Student: The target is a YdhG-like domain-containing protein from Microbacteriaceae.

Target sequence: MTEIDDYIAAAPEATRERLTAVREVLLRCIPNGTEAFRYGMPAVMIDARHGLHYAHWKQHLALYPIYRGDETFEATVGPFRAKTDSVHFSHAQPLPLDVIELIATALAVRD

Starting nanobody sequence: QVQLQESGGGLVQAGGSLRLSCAASGRTSSAIGYGWYRQAPGKEREFVATIVEGGNTDYADSVKGRFTISRDNAKNTVYLQMNSLKPEDTAVYYCAASVNYLGIFDGDAKGWSYWGQGTQVTVSS

Backbone model:
């Protein structure tokens, strides 16, 4: 099993489904992306330095880093922005796959 | 701004251990991660270890299994426990802090916001 598979398998049962959903969205939205395990978390990389990392925590899933986007992007992503350049998705709420798709798509077309 | 002060360097025989400390002061709440880099004579500064908010860690392949990064939030101090030291570990060790995940995750030393002055580690054969 890959380090990513091990990471997801070690998560609480309900969180495994959420992590799997994030992984699938990122891979679909970043079709040239390469999976990696960096800084203790899974990531989908668009080059050697740039990518989108995702992690589970006790109360939320987090994605990092989240670049600044245009006004439409920020209106959608902003409610989920957390400390500095991260976003948090509470385990107490449905996972907003449409927001995650927007973030992943924005990374995939980034200049 | 964040000030960083390393300590704990010195001379040690191969196979030995040292523990480095990095005391952080100033606006430490703005730091979301800390790291250790090292620079040997005639070489570029290289990544050693990172600890980010939430406790996640990462290590360079050359030190994995031998070095452990940790932090004590109450003391605003980051540690690097170095075991099974080799002569190749001889370098000046620098503590660094970052205020954003982009800086840390790009893996580029230039992405780190604050640096200490460094502490010399010398491993004799």
């Amino acid at each position: 099993m890959t380090e990513i598979d091990d990471y997801i398998a070690a998560a609480p049962e309900a969180t495994r489904e959420r992590l799997t959903a994030v992984r699938e969205v990122l891979l679909r939205c970043i079709p040239n992306g390469t999976e990696a395990f960096r800084y203790g978390m899974p990531a989908v990389m668009i080059d050697a330095r740039h990518g989108l990392h995702y992690a589970h925590w006790k109360q939320h899933l987090a994605l990092y880093p989240i670049y600044r986007g245009d006004e439409t992007f920020e209106a959608t992503v902003g409610p989920f922005r957390a400390k500095t350049d991260s976003v948090h998705f509470s385990h107490a709420q449905p996972l907003p796959l449409d927001v995650i798709e927007l973030i992943a798509t924005a990374l995939a077309v980034r200049d | 701004q964040v000030q960083l002060q390393e300590s704990g360097g010195g001379l040690v025989q191969a196979g030995g251990s040292l523990r480095l400390s990095c005391a952080a002061s100033g606006r430490t709440s703005s730091a979301i991660g800390y790291g250790w880099y090292r620079q040997a004579p005639g070489k570029e500064r290289e990544f050693v270890a990172t600890i980010v908010e939430g406790g996640n860690t990462d290590y360079a392949d050359s030190v994995k299994g031998r070095f452990t990064i940790s932090r004590d939030n109450a003391k605003n101090t980051v540690y690097l426990q170095m075991n099974s030291l080799k002569p190749e570990d001889t370098a000046v060790y620098y503590c660094a802090a970052s205020v954003n995940y982009l800086g840390i995750f790009d893996g580029d030393a230039k992405g780190w916001s604050y640096w200490g002055q460094g502490t010399q580690v010398t491993v004799s054969s």

Tutor: Every structure and binding outcome we discuss is a computational prediction, not a measurement.

Student: Assume Y101L, I104V and G107F are introduced, numbering sequentially along the chain. Is binding predicted to drop?

Tutor: Yes, it is predicted to drop sharply. In the binder's CDR3 loop, Y101 rests against target Y64, T84, D85 and S86, I104 packs and forms a backbone hydrogen bond with target Y39, and G107 grazes that tyrosine. The variant has no reliable bound structure, so no single mutation can be blamed. The start remains the working design.

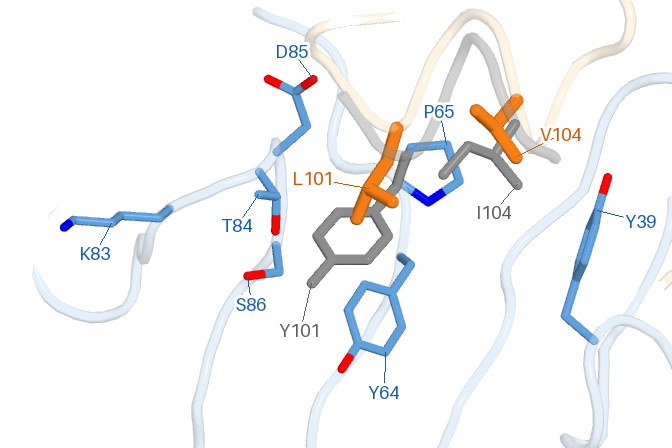
Y101L and I104V, with old side chains gray, new ones orange, and target residues including Y39, Y64 and D85 blue. Here and below, any dashes link polar atoms that lie close in one sampled model; only those that persist from model to model count as bonds in the text.

Student: Is the D108S variant predicted to strengthen or weaken binding?

Tutor: It is predicted to strengthen it, and D108S joins the working design. Aspartate and serine at this CDR3 position both only brush target R49, so the contacts don't explain the gain.

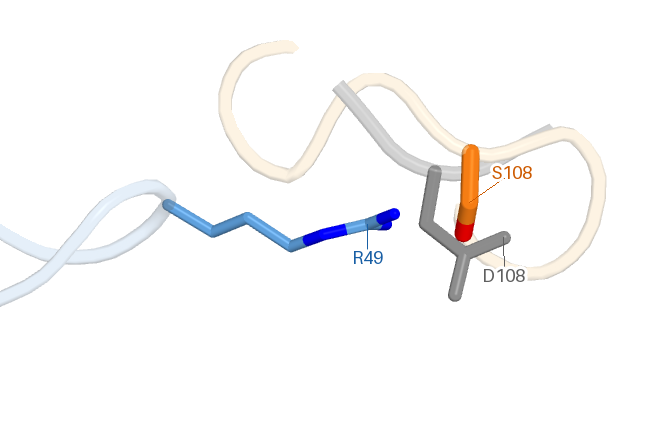
D108S beside target R49.

Student: Could Y101S, L102P and F105Q give the binder a tighter hold?

Tutor: No, the predicted hold is far looser, with no dependable placement on the target. Binder L102 lies against target P65 and Y67, and its backbone hydrogen-bonds to D85, while binder F105 nestles among target Y39, H53 and Y64. Losing two aromatic rings probably removes much of the packing, and proline may distort the loop.

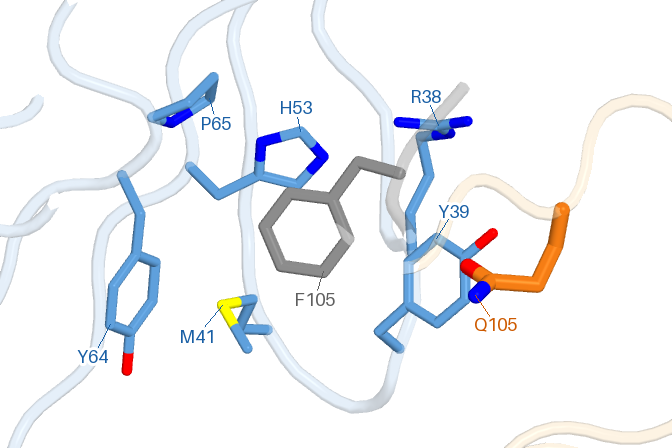
F105Q overlaid on the earlier design's pose, near target R38, Y39, H53 and Y64.

Student: I wonder whether A31V, L102A and D106S make this a weaker binder.

Tutor: Not weaker; it is predicted to be much stronger, and all three are carried forward. Binder position 31, in CDR1, skims target K83 either way. A102 gives up target Y67 but keeps P65 and the backbone bond to D85. At binder position 106, a salt bridge with target R49 becomes a backbone hydrogen bond. Smaller side chains may let CDR3 settle better, but the credit belongs to the set.

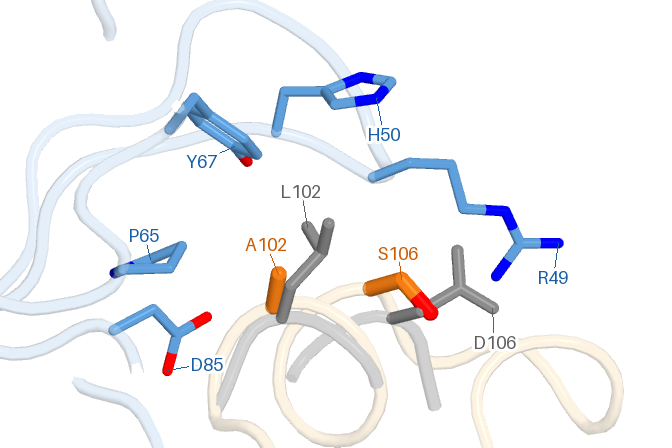
L102A and D106S with target R49, P65, Y67 and D85.

Student: Suppose Y101R, A102S and S108T are introduced. Does predicted binding drop?

Tutor: Yes, steeply, and no convincing complex emerges. In the working design, Y101 fits against target Y64, P65, D85 and S86, A102 meets P65, and S108 hardly reaches R49. A flexible, charged arginine may be a poor substitute for the ring, even near an aspartate, though the other mutations could contribute.

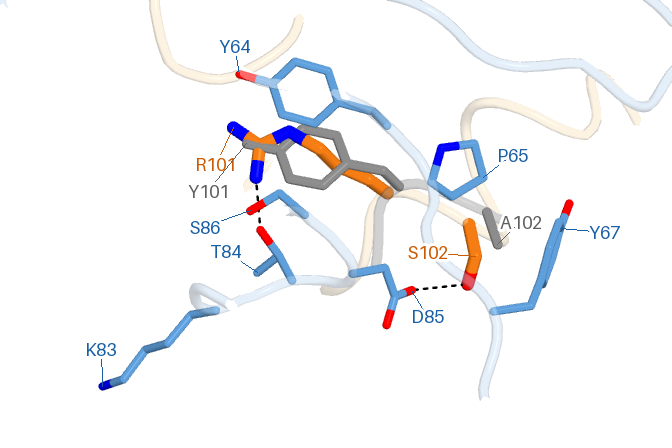
Y101R and A102S near target Y64, P65, D85 and S86.

Student: Does the variant with Y101A, A102H and F105V strengthen or weaken predicted binding?

Tutor: It is predicted to weaken it greatly, leaving the binder's position unresolved. Both binder rings that lean on target Y64 are gone, and histidine adds bulk beside target P65. Lost packing and crowding are both plausible causes.

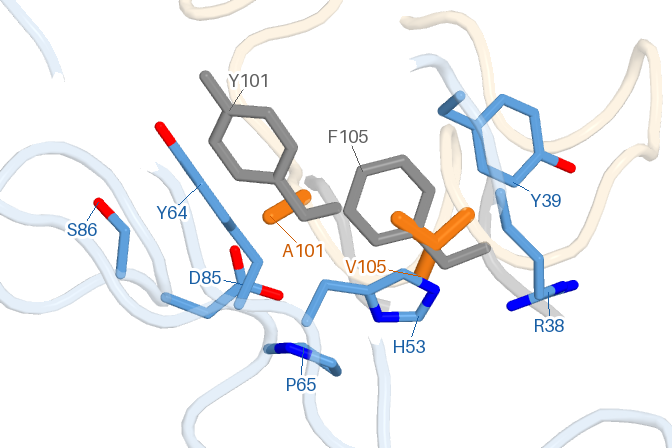
F105V and Y101A near target Y39, H53, Y64 and D85.

Student: Could G103F alone tighten the hold?

Tutor: No, the modelled hold is much looser, without a trustworthy bound arrangement. Binder G103 has no consistent target contact to lose. Glycine allows backbone angles that other residues resist, so CDR3 may need that freedom here, or may lack room for a ring.

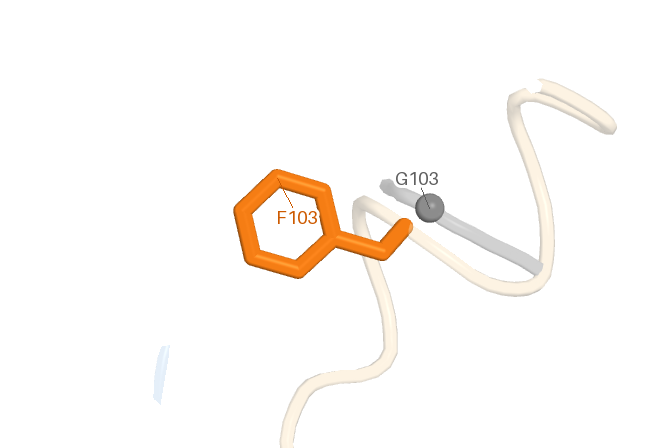
G103F, with no target residue close enough to be drawn.

Student: Can you tell me if T57V, Y101W and G107P make it a weaker binder?

Tutor: Yes, a far weaker one in the prediction. Binder position 57, in CDR2, stays at the fringe of target Y39 and G40. W101 retains target Y64, P65 and D85 but loses S86. P107 presses against target R49, while the backbone bond from binder S106 to that arginine disappears. The larger ring or the rigid proline may shift the loop.

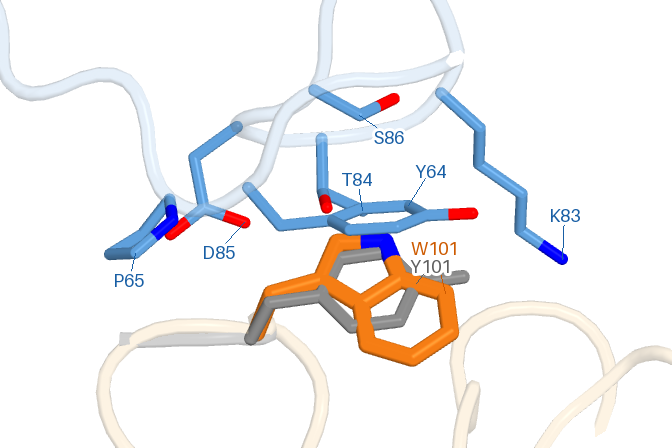
Y101W among target Y64, P65, D85 and S86.

Student: Assume only Y101E is introduced. Is binding expected to fall?

Tutor: Yes, it is expected to fall a long way, and the complex becomes uncertain. This isolates binder position 101. Glutamate lacks the flat aromatic surface that meets target Y64 and P65, and its negative charge would sit near target D85. Both probably hurt.

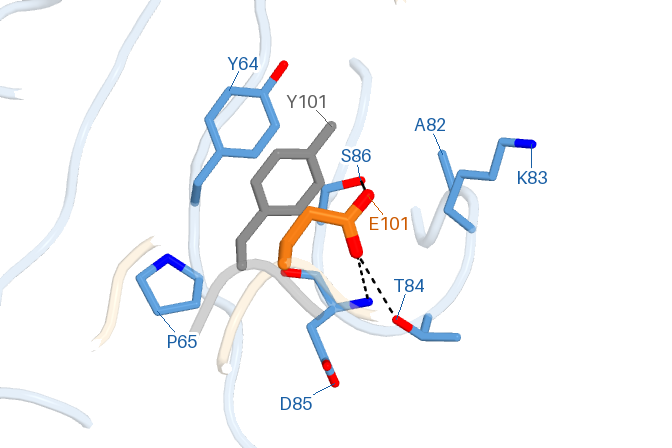
Y101E with target Y64, P65, D85 and S86.

Student: Is G107E predicted to strengthen or weaken binding?

Tutor: Neither; predicted binding stays about the same. Binder G107 only skirts target R38, Y39 and R49, whereas glutamate forms a salt bridge with R38 and both packs against and hydrogen-bonds to Y39. The cost of stripping water from charged groups may cancel those gains. The working design keeps glycine.

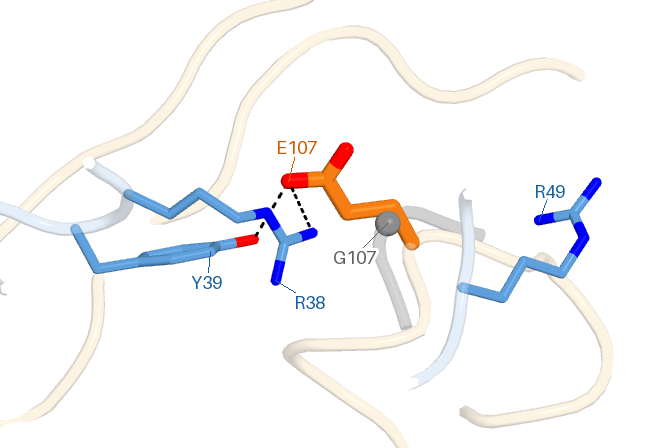
G107E beside target R38, Y39 and R49.

Student: Could V99L, S106D and S108L give a tighter hold?

Tutor: No, a looser hold is predicted, despite added contacts. Binder L99 gains a backbone hydrogen bond to target T84, D106 keeps the backbone bond to R49 and adds a hydrogen bond to Y67, and L108 leans on R49. However, binder Y101 loses its packing against target P65, so the new contacts may come at the expense of a more valuable fit.

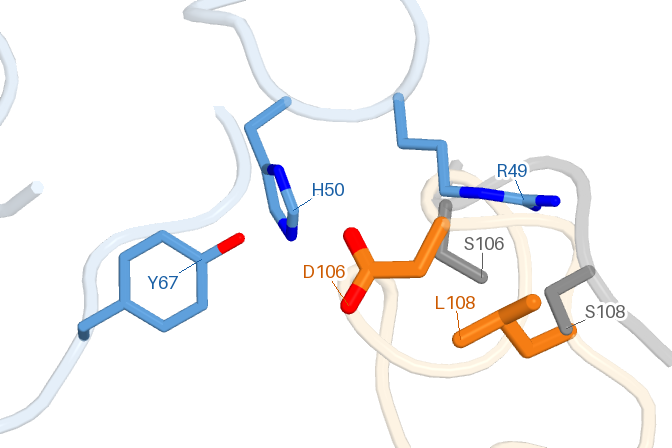
S106D and S108L near target R49, H50 and Y67.

Student: I wonder if N100R makes the binder weaker.

Tutor: Not weaker, just about equivalent in predicted binding, so N100 stays. This CDR3 asparagine lightly touches target T84 and D85, while arginine lies against D85 and forms a salt bridge with it. Immobilizing a long side chain may cost as much as the charge pair returns.

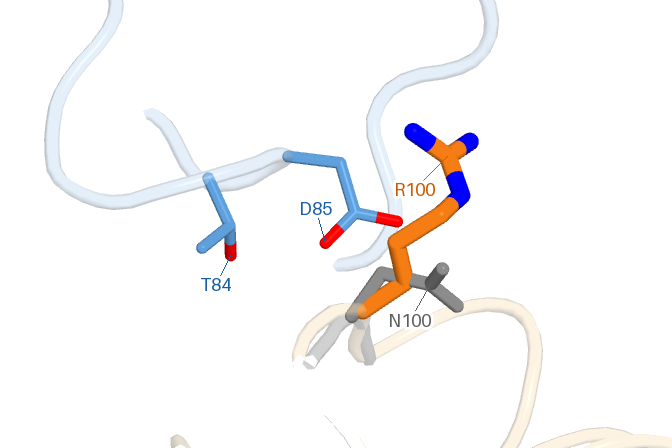
N100R beside target T84 and D85.

Student: Suppose Y101W, F105A and S106D go in together. Is binding predicted to drop?

Tutor: Yes, a large drop is predicted. Binder A105 keeps the backbone bond to target R38 and meets P65, but the ring's packing against Y39, H53 and Y64 is gone. W101 reaches target M41 and stops packing against D85 and S86, though its backbone bond survives. D106 touches target R49 without the hydrogen bond. Binder I104 gains packing against target Y39, apparently too little to compensate.

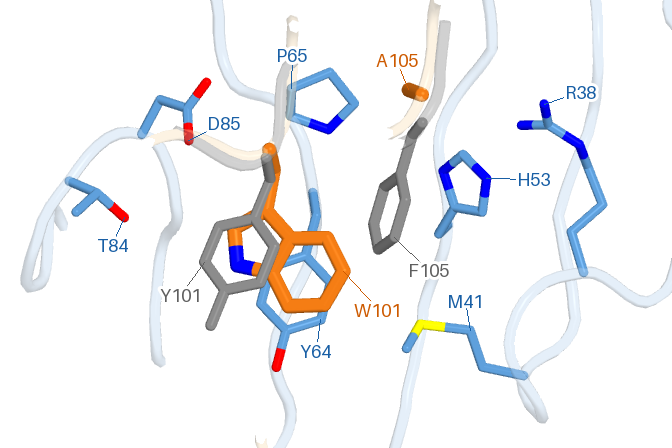
Y101W and F105A with target R38, M41, H53, Y64 and P65.

Student: Could I32V, V99L and S106D tighten the binder's grip?

Tutor: No, the computed grip is looser. In CDR1, I32 spans target K83 and T84, while the shorter valine reaches only K83. L99 again bonds to target T84 through its backbone, but D106 merely grazes target R49 and H50. Binder Y101 also loses target P65, as in the other variant combining V99L and S106D. That casts suspicion on the pair without separating them.

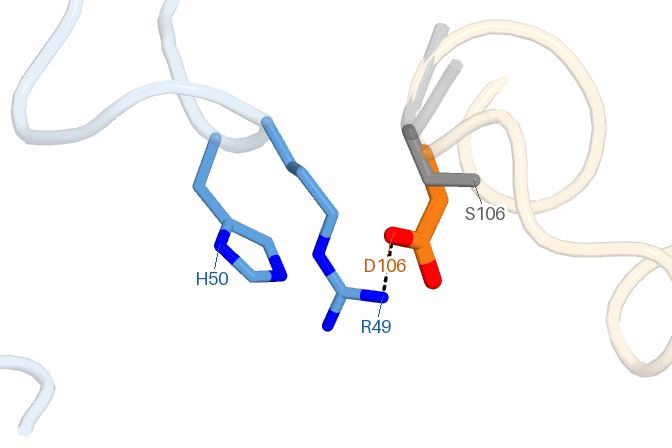
S106D near target R49 and H50.

Student: Would you say I32K makes this a weaker binder?

Tutor: Yes, it is predicted to be weaker. The lysine keeps contact with target T84 but not K83, and binder E53 loses both its packing and its salt bridge with K83. The new positive charge probably pushes the target's lysine away, spoiling a neighbouring interaction.

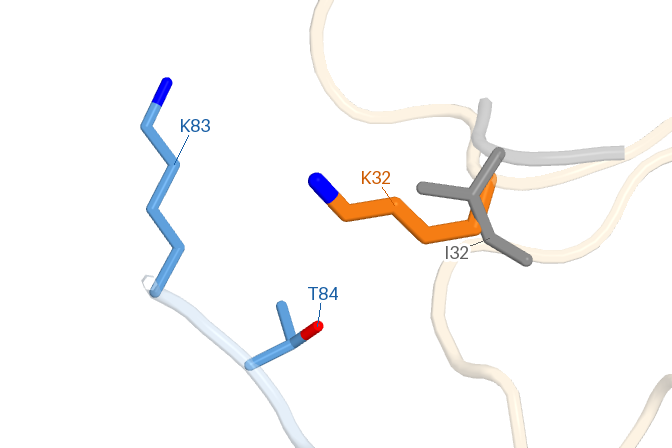
I32K beside target K83 and T84.

Student: Assume Y101D is introduced. Does predicted binding decline?

Tutor: Yes, severely, and the binder cannot be placed with confidence. Like glutamate, aspartate removes the ring that covers target Y64 and P65 and brings a negative charge toward D85, so the same explanation probably applies.

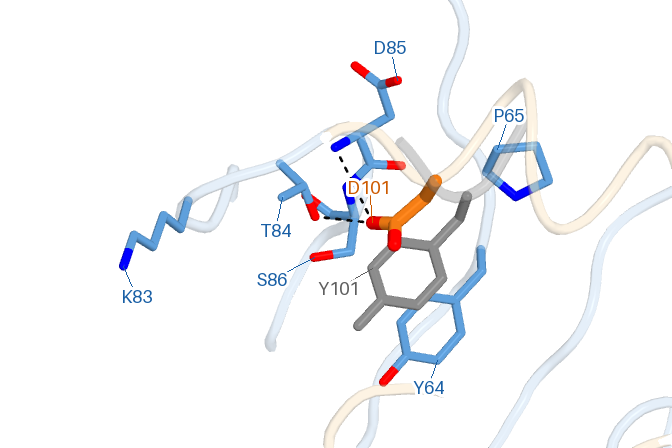
Y101D near target Y64, P65, D85 and S86.

Student: Is the E53D variant predicted to strengthen or weaken binding?

Tutor: Neither; predicted binding is roughly level, and E53 stays. The shorter CDR2 side chain no longer packs against target K83 but preserves the salt bridge, suggesting that charge matters more than length here.

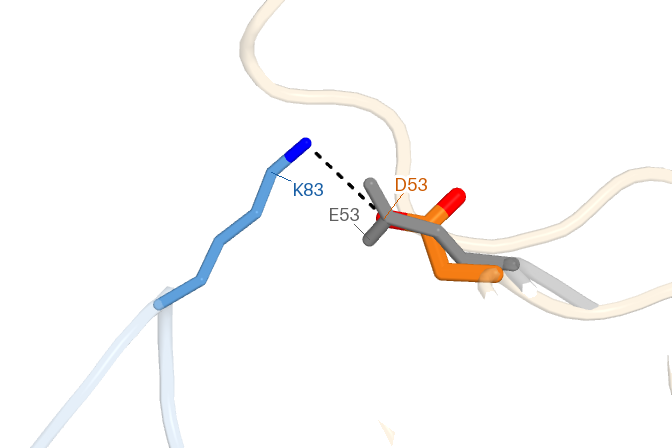
E53D beside target K83.

Student: Which design ranks best overall?

Tutor: The working design carrying A31V, L102A, D106S and D108S. Its predicted binding is far better than the start's, and its modelled interface is moderately confident.

Final sequence: QVQLQESGGGLVQAGGSLRLSCAASGRTSSVIGYGWYRQAPGKEREFVATIVEGGNTDYADSVKGRFTISRDNAKNTVYLQMNSLKPEDTAVYYCAASVNYAGIFSGSAKGWSYWGQGTQVTVSS

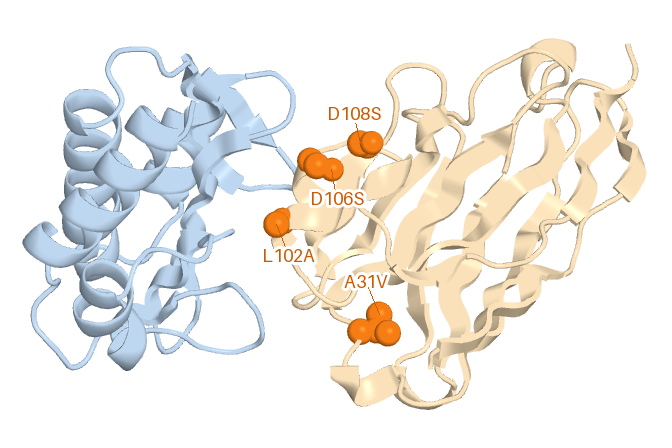
The whole final complex, with the target pale blue, the binder pale orange, and side chains that differ from the start as orange spheres.

Student: What does this target want from a binder?

Tutor: The predictions favor a CDR3 with two aromatic anchors: Y101 against target Y64, P65, D85 and S86, and F105 against target Y39, H53 and Y64. Every variant replacing either fares much worse, although only Y101 is changed alone. Around them, the favored loop has small residues, A102, G103, S106 and S108, and makes backbone hydrogen bonds to target R38, Y39, R49 and D85.

Outside CDR3, they favor hydrophobic I32 and an acidic residue at binder position 53, both beside target K83. Binder T50, N56 and D58 gather around target Y39, though no variant tests them.

The predictions argue against an acid at binder position 101, a bulky ring at 103, lysine at 32, and combinations containing V99L and S106D. Extra salt bridges from positions 100 or 107 bring no clear predicted gain, so preserving the fit of the two rings and the loop's backbone appears to matter more than adding contacts.